Nanobody mutations at a beta strand of PurS

An exposed beta strand poses two chemical problems at once: its backbone offers hydrogen bonds in a fixed geometry, and its charged side chains need new partners when a binder displaces their water. The site studied here, on phosphoribosylformylglycinamidine synthase subunit PurS from Prochlorococcus, centered on such a strand, rich in acidic residues and flanked by a helix and another strand. Every structure and binding effect described here was computed, not measured.

Target sequence: MDQFEVKVFIRLRPSVLDPAGEAIKSASSKLGVEGIKSLRIGKMIEVKIEGNKEGDIKEKIDILCDRLFANTVIEDFEYSIKKL

Starting nanobody sequence: DVQLVESGGGLVQPGGSLRLSCAASGRTVSDMTMGWFRQAPGKAREFVVAISRFGNIYDAVSLEGRFTISRDNAKNTVYLQINSLRPEDTAVYYCASIEPRYGYGVDDEDEYNYWGQGTLVTVSS

Numbering runs sequentially along each chain, not by an antibody scheme. In the starting model, the binder's CDR3 loop paired its backbone at Y102, Y104 and V106 with that of target F77 and Y79. In CDR2, S52, N56 and Y58 hydrogen-bonded to target E78, and R53 formed a salt bridge with target D76.

The first round made Y102R/G103N in CDR3. Besides its backbone pairing, Y102 had hydrogen-bonded to target D66 and rested against T72 and F77, while binder G103 only grazed target F77. The binder with these mutations was predicted to underperform the starting design by a wide margin, and they were dropped. It could not be placed reliably on the target. Losing the tyrosine or the flexible glycine could have upset the strand pairing.

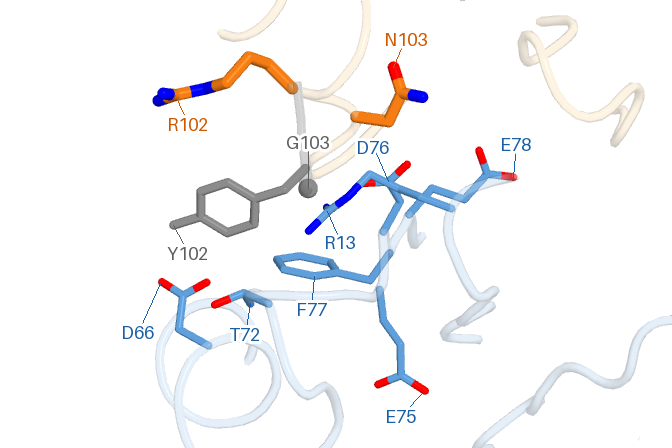
Y102R/G103N overlaid on the earlier complex, with old side chains gray, new ones orange, and target residues, including D66, T72 and F77, blue. Throughout, dashed lines are the polar contacts of just the one model drawn; a bond that most other predictions lack is treated as absent in the text.

Round two made G103D/Y104D, replacing the same glycine and the tyrosine whose backbone paired with target F77 and Y79. Predicted binding was sharply down against the starting design, which was retained. No dependable bound structure emerged. Added carboxylates near an acidic strand may have been repelled, though removal of the glycine was again a possible cause.

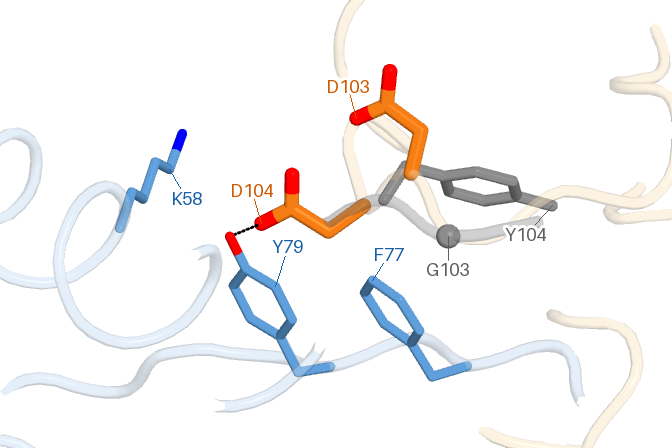
G103D/Y104D with target K58, F77 and Y79.

Round three made F54A in CDR2. The phenylalanine had lain against target R11, D76 and E78, with a backbone hydrogen bond to R11. Taken on its own, F54A appeared to favor binding in the prediction, and the variant became the best design so far. The alanine touched only target R11, without the hydrogen bond, while binder Y104 gained contact with target E78. The contacts did not readily explain the gain; perhaps this particular ring had fitted its polar surroundings imperfectly.

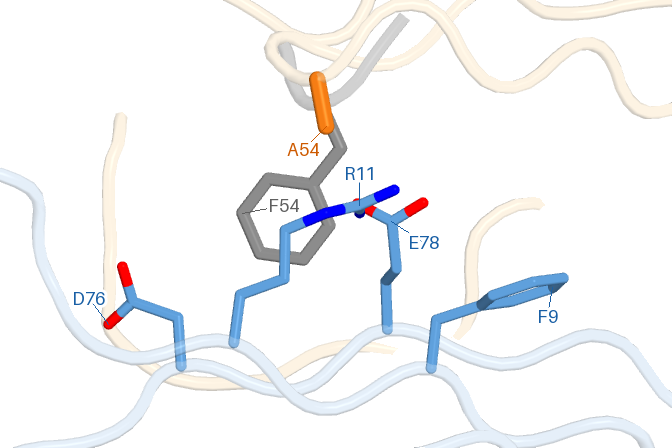
F54A with target F9, R11, D76 and E78.

Round four made V106I, at a CDR3 residue paired through its backbone with target Y79. The modelled interface after V106I was plausibly far less stable than in the best design so far, so valine stayed. Isoleucine kept the pairing and added contact with target S80, which left the loss unexplained. There may have been little room for a larger side chain along the paired strands.

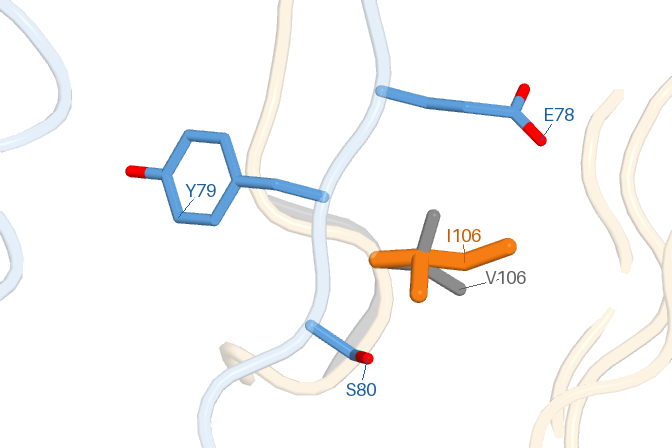
V106I with target E78, Y79 and S80.

Round five made Y58I/Y104V. In CDR2, Y58 had covered target F9, E78 and S80 and hydrogen-bonded to E78. In CDR3, Y104 had paired with the target strand and leaned on its E78. The variant was expected to bind much less tightly than the best design so far and was discarded. V104 preserved the tyrosine's contacts, but I58 lost target S80 and the hydrogen bond to E78. Binder S52 and V106 settled against target E78, and binder R53 came near the like charge of target R13. The missing Y58 hydroxyl was a reasonable suspect, although neither mutation was tested alone.

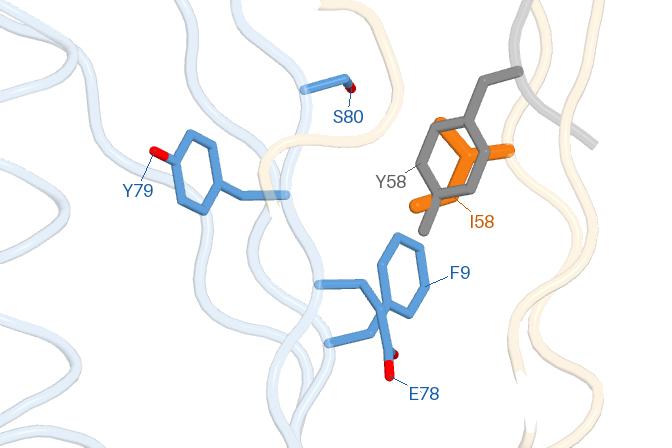
Y58I with target F9, E78, Y79 and S80.

Round six made G103L/D108E in CDR3. G103 had brushed target F77, and binder D108 had sat against K58 of the target helix in a salt bridge. With both mutations in place, the target was predicted to be engaged far worse than by the best design so far, and neither was kept. The bound arrangement was uncertain. Since D108E preserved the charge, a bulky residue in place of glycine seemed the likelier problem, though the longer acid could also have mattered.

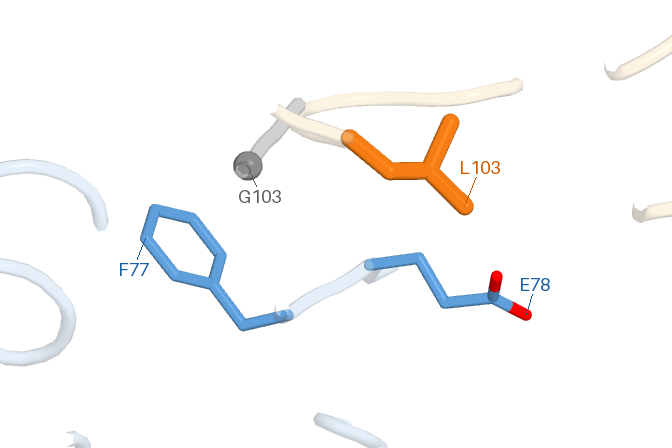
G103L overlaid on the earlier complex, with target F77 and E78.

Round seven made Y102Q. In the current model the tyrosine touched target T72 and F77 and paired with the F77 backbone, without its earlier bond to target D66. The binder with Y102Q roughly matched the best design so far in predicted binding, and tyrosine was retained. Glutamine made the same contacts, suggesting that an aromatic ring was not essential here.

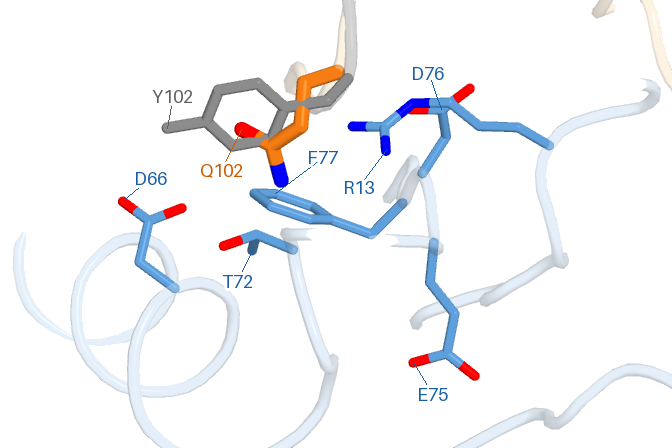
Y102Q with target residues including D66, T72 and F77.

Round eight made S52N, at a CDR2 serine hydrogen-bonded to target E78. Computed binding was steeply down against the best design so far, so serine stayed. No trustworthy placement was found. Asparagine can also donate hydrogen bonds, but it may have been too large for the cluster of binder side chains around that glutamate.

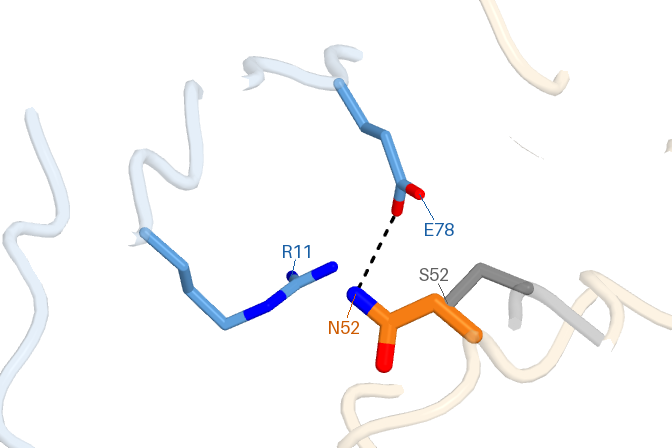
S52N with target R11 and E78.

Round nine made V106L/E111P in CDR3. V106 had paired with target Y79, while binder E111 had formed a salt bridge with target K58, near the like charge of target D62. Taken together, the mutations appeared to disfavor predicted binding strongly, and the best design so far stood. The variant had no well-defined position on the target. Proline removed a charge and restricted the backbone, while leucine enlarged a position where isoleucine had already fared badly; either might have been enough.

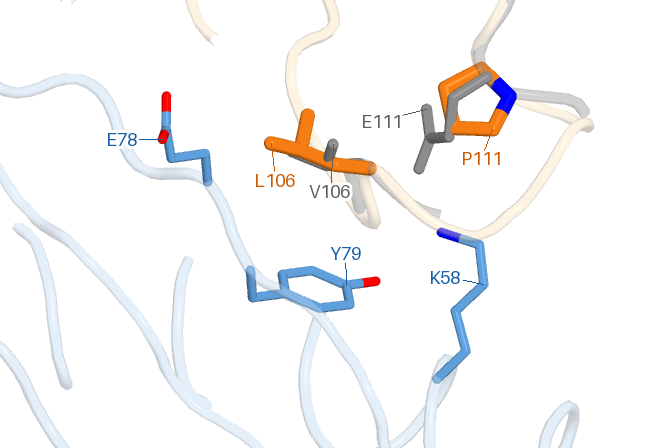
V106L/E111P overlaid on the earlier complex, with target K58, E78 and Y79.

Round ten made R101F/G103S, at CDR3 residues that only skimmed target D76 and F77, respectively. The modelled interface was plausibly much less stable than that of the best design so far, and the pair was dropped. New contacts could not be assigned reliably. Every variant lacking G103 had now fared badly, suggesting that the loop needed a backbone shape or close fit that suits glycine. Each had carried another mutation, however, so this remained an inference.

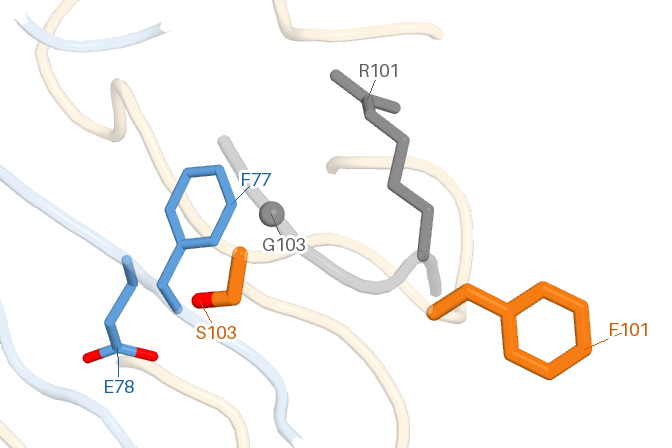
R101F/G103S overlaid on the earlier complex, with target F77 and E78.

Round eleven made G105Q, at another CDR3 glycine, in faint contact with target Y79. The variant was expected to bind more tightly than the best design so far, and G105Q was carried forward with F54A. The glutamine hydrogen-bonded to E54 and K58 on the target helix and lay against target Y79 and I81. Binder Y104 gained a hydrogen bond to target E78, while binder D108 lost its packing against target K58 but kept the salt bridge. The new side chain probably filled unused space between strand and helix, where an amide could donate to an acid and accept from a lysine.

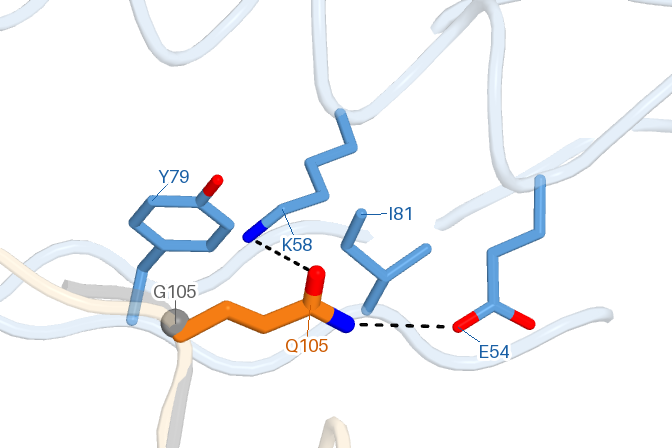
G105Q with target E54, K58, Y79 and I81.

Round twelve made P100Y/D107N in CDR3. P100 had made no lasting target contact. D107 had touched target S80 and hydrogen-bonded to the I81 backbone, but sat near the negative charge of target E54. With both mutations in place, the target was predicted to be engaged better than by the best design so far, and both were kept. Y100 hydrogen-bonded to target R13 and D76 and rested on D76, while binder N107 retained the aspartate's useful contacts without its charge. Binder D59 gained a salt bridge and a backbone hydrogen bond to target K82, although binder R53 approached the positive target R11. Both the new bonds and the relief of repulsion could have contributed.

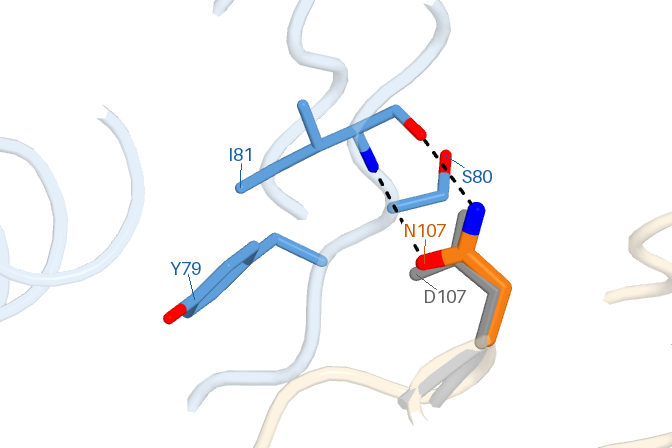
D107N with target Y79, S80 and I81.

Round thirteen made Y58L/Y102A. Y58 had contacted target F9, E78 and S80, and binder Y102 target T72 and F77; the tyrosines also hydrogen-bonded to target E78 and D66, respectively. The binder with this pair was predicted to fall far short of the best design so far and was set aside. L58 touched only target S80, and A102 kept only its backbone pairing. Binder V106 gained contact with target E78 and binder R53 moved clear of target R11, but these changes apparently could not offset the lost packing and hydrogen bonds.

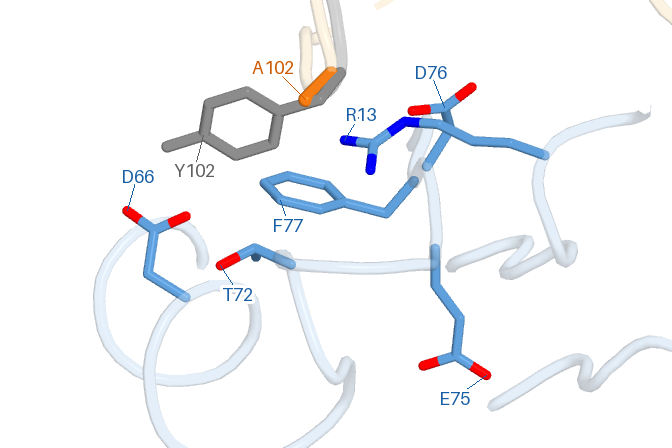
Y102A with target residues including D66, T72 and F77.

Round fourteen made S52R, again replacing the serine bonded to target E78. Predicted binding was far down against the best design so far, and serine remained. No convincing complex was obtained. Although arginine complements glutamate in charge, it fared poorly as asparagine had, consistent with a position that needed a small side chain.

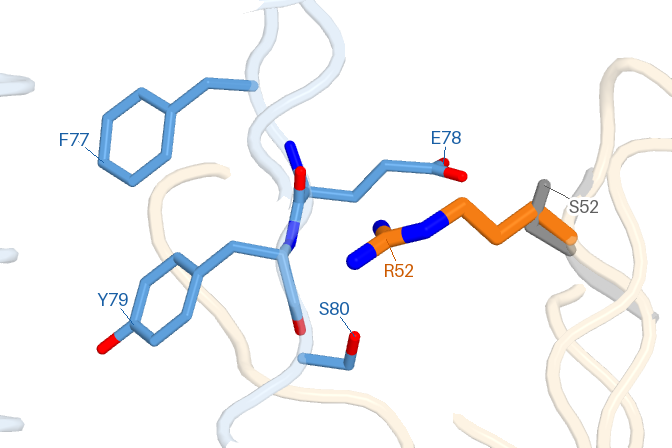
S52R overlaid on the earlier complex, with target F77, E78, Y79 and S80.

Round fifteen made Q105L. The glutamine had hydrogen-bonded to target E54 and K58 while lying on Y79 and I81. Taken on its own, Q105L appeared to disfavor computed binding relative to the best design so far, so glutamine stayed. Leucine nestled against target K58, Y79, S80 and I81 but made no hydrogen bonds. Binder D59 also lost its bonds to target K82, while binder R53 drew away from target R11. Nonpolar packing seemed an incomplete substitute for the amide's bonds to the helix.

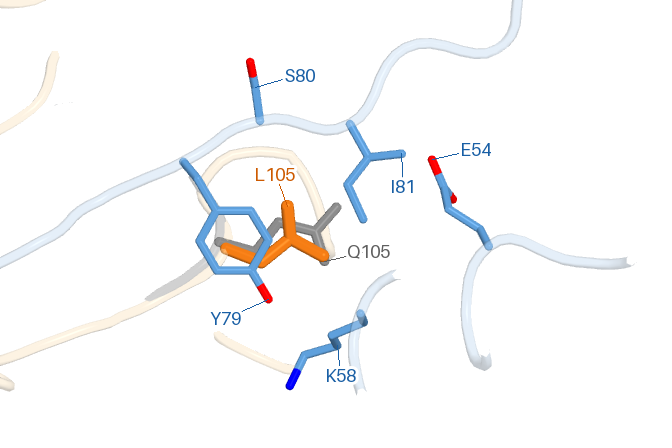
Q105L with target E54, K58, Y79, S80 and I81.

Round sixteen made D59N in CDR2, where the aspartate had held target K82 through a salt bridge and a backbone hydrogen bond. The modelled interface was plausibly about as stable as before, and the best design so far was unchanged. N59 had no persistent target contact. The bonds to the lysine had therefore probably been worth little, as is common for charge pairs that compete with water.

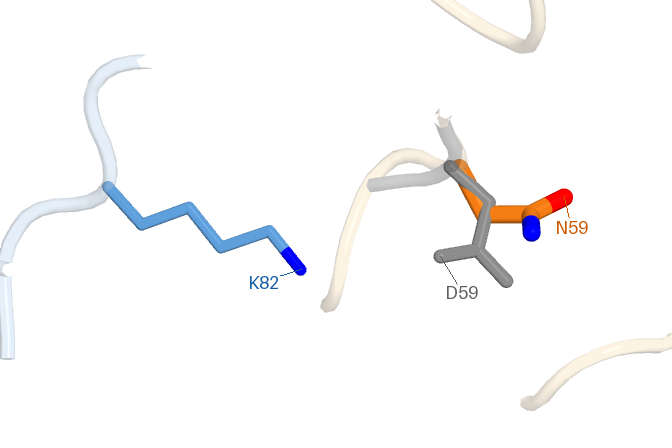
D59N with target K82.

Round seventeen made T33S/A54W. T33, in CDR1, had made no consistent target contact, and A54, in CDR2, touched only target R11. The variant was expected to bind more tightly than the best design so far, and both mutations were kept. S33 just reached target E78, whereas W54 spread across target F9, I10, R11, D76, F77 and E78. Binder Y104 gave up its contacts with target E78 as binder V106 moved against that residue, and binder R53 no longer crowded target R11. The broad indole, spanning both strands, was the likelier source of the gain, though it was not separated from T33S. Since alanine had earlier outperformed phenylalanine, fit seemed to matter more here than size alone.

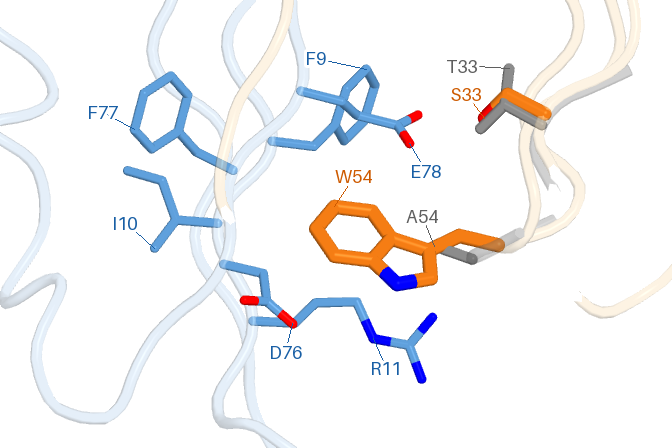
T33S/A54W with target F9, I10, R11, D76, F77 and E78.

This variant was the best overall, carrying T33S/F54W/P100Y/G105Q/D107N relative to the start. Its predicted binding was far better than that of the starting nanobody, and its interface was modelled with confidence.

Final nanobody sequence: DVQLVESGGGLVQPGGSLRLSCAASGRTVSDMSMGWFRQAPGKAREFVVAISRWGNIYDAVSLEGRFTISRDNAKNTVYLQINSLRPEDTAVYYCASIEYRYGYQVNDEDEYNYWGQGTLVTVSS

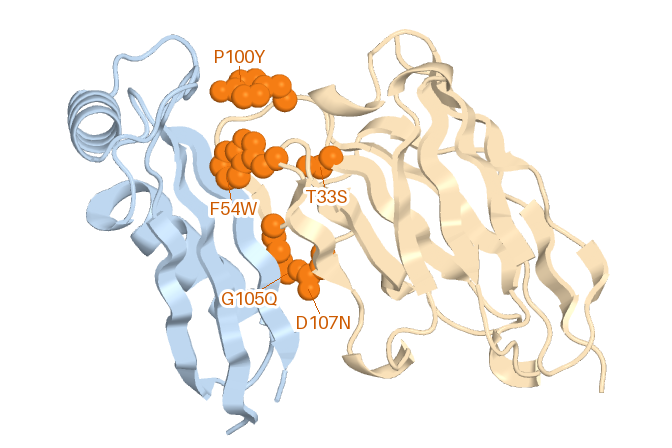
The whole final complex, with the target pale blue, the binder pale orange, and side chains that differ from the start as orange spheres.

The predictions favored a binder whose CDR3 paired with the backbone of target F77 and Y79 through positions 102, 104 and 106. That segment did best with glycine at 103, valine at 106, and a side chain at 102 able to lie along target T72 and F77, whether tyrosine or glutamine. Around it, the favored residues were polar: tyrosine at 100 for target R13 and D76, glutamine at 105 for target E54 and K58, neutral asparagine at 107, and acids at 108 and 111 for target K58. In CDR2, the best design surrounded target E78 with hydrogen bonds from S52, N56 and Y58, paired R53 with target D76, and laid W54 across both strands.

The predictions argued against enlarging binder positions 52 or 106 and against trading the amide at 105 for leucine. With less certainty, because the mutations came in pairs, they also disfavored replacing G103, putting aliphatic residues at 58, adding charges at 102 to 104, and placing alanine at 102 or proline at 111.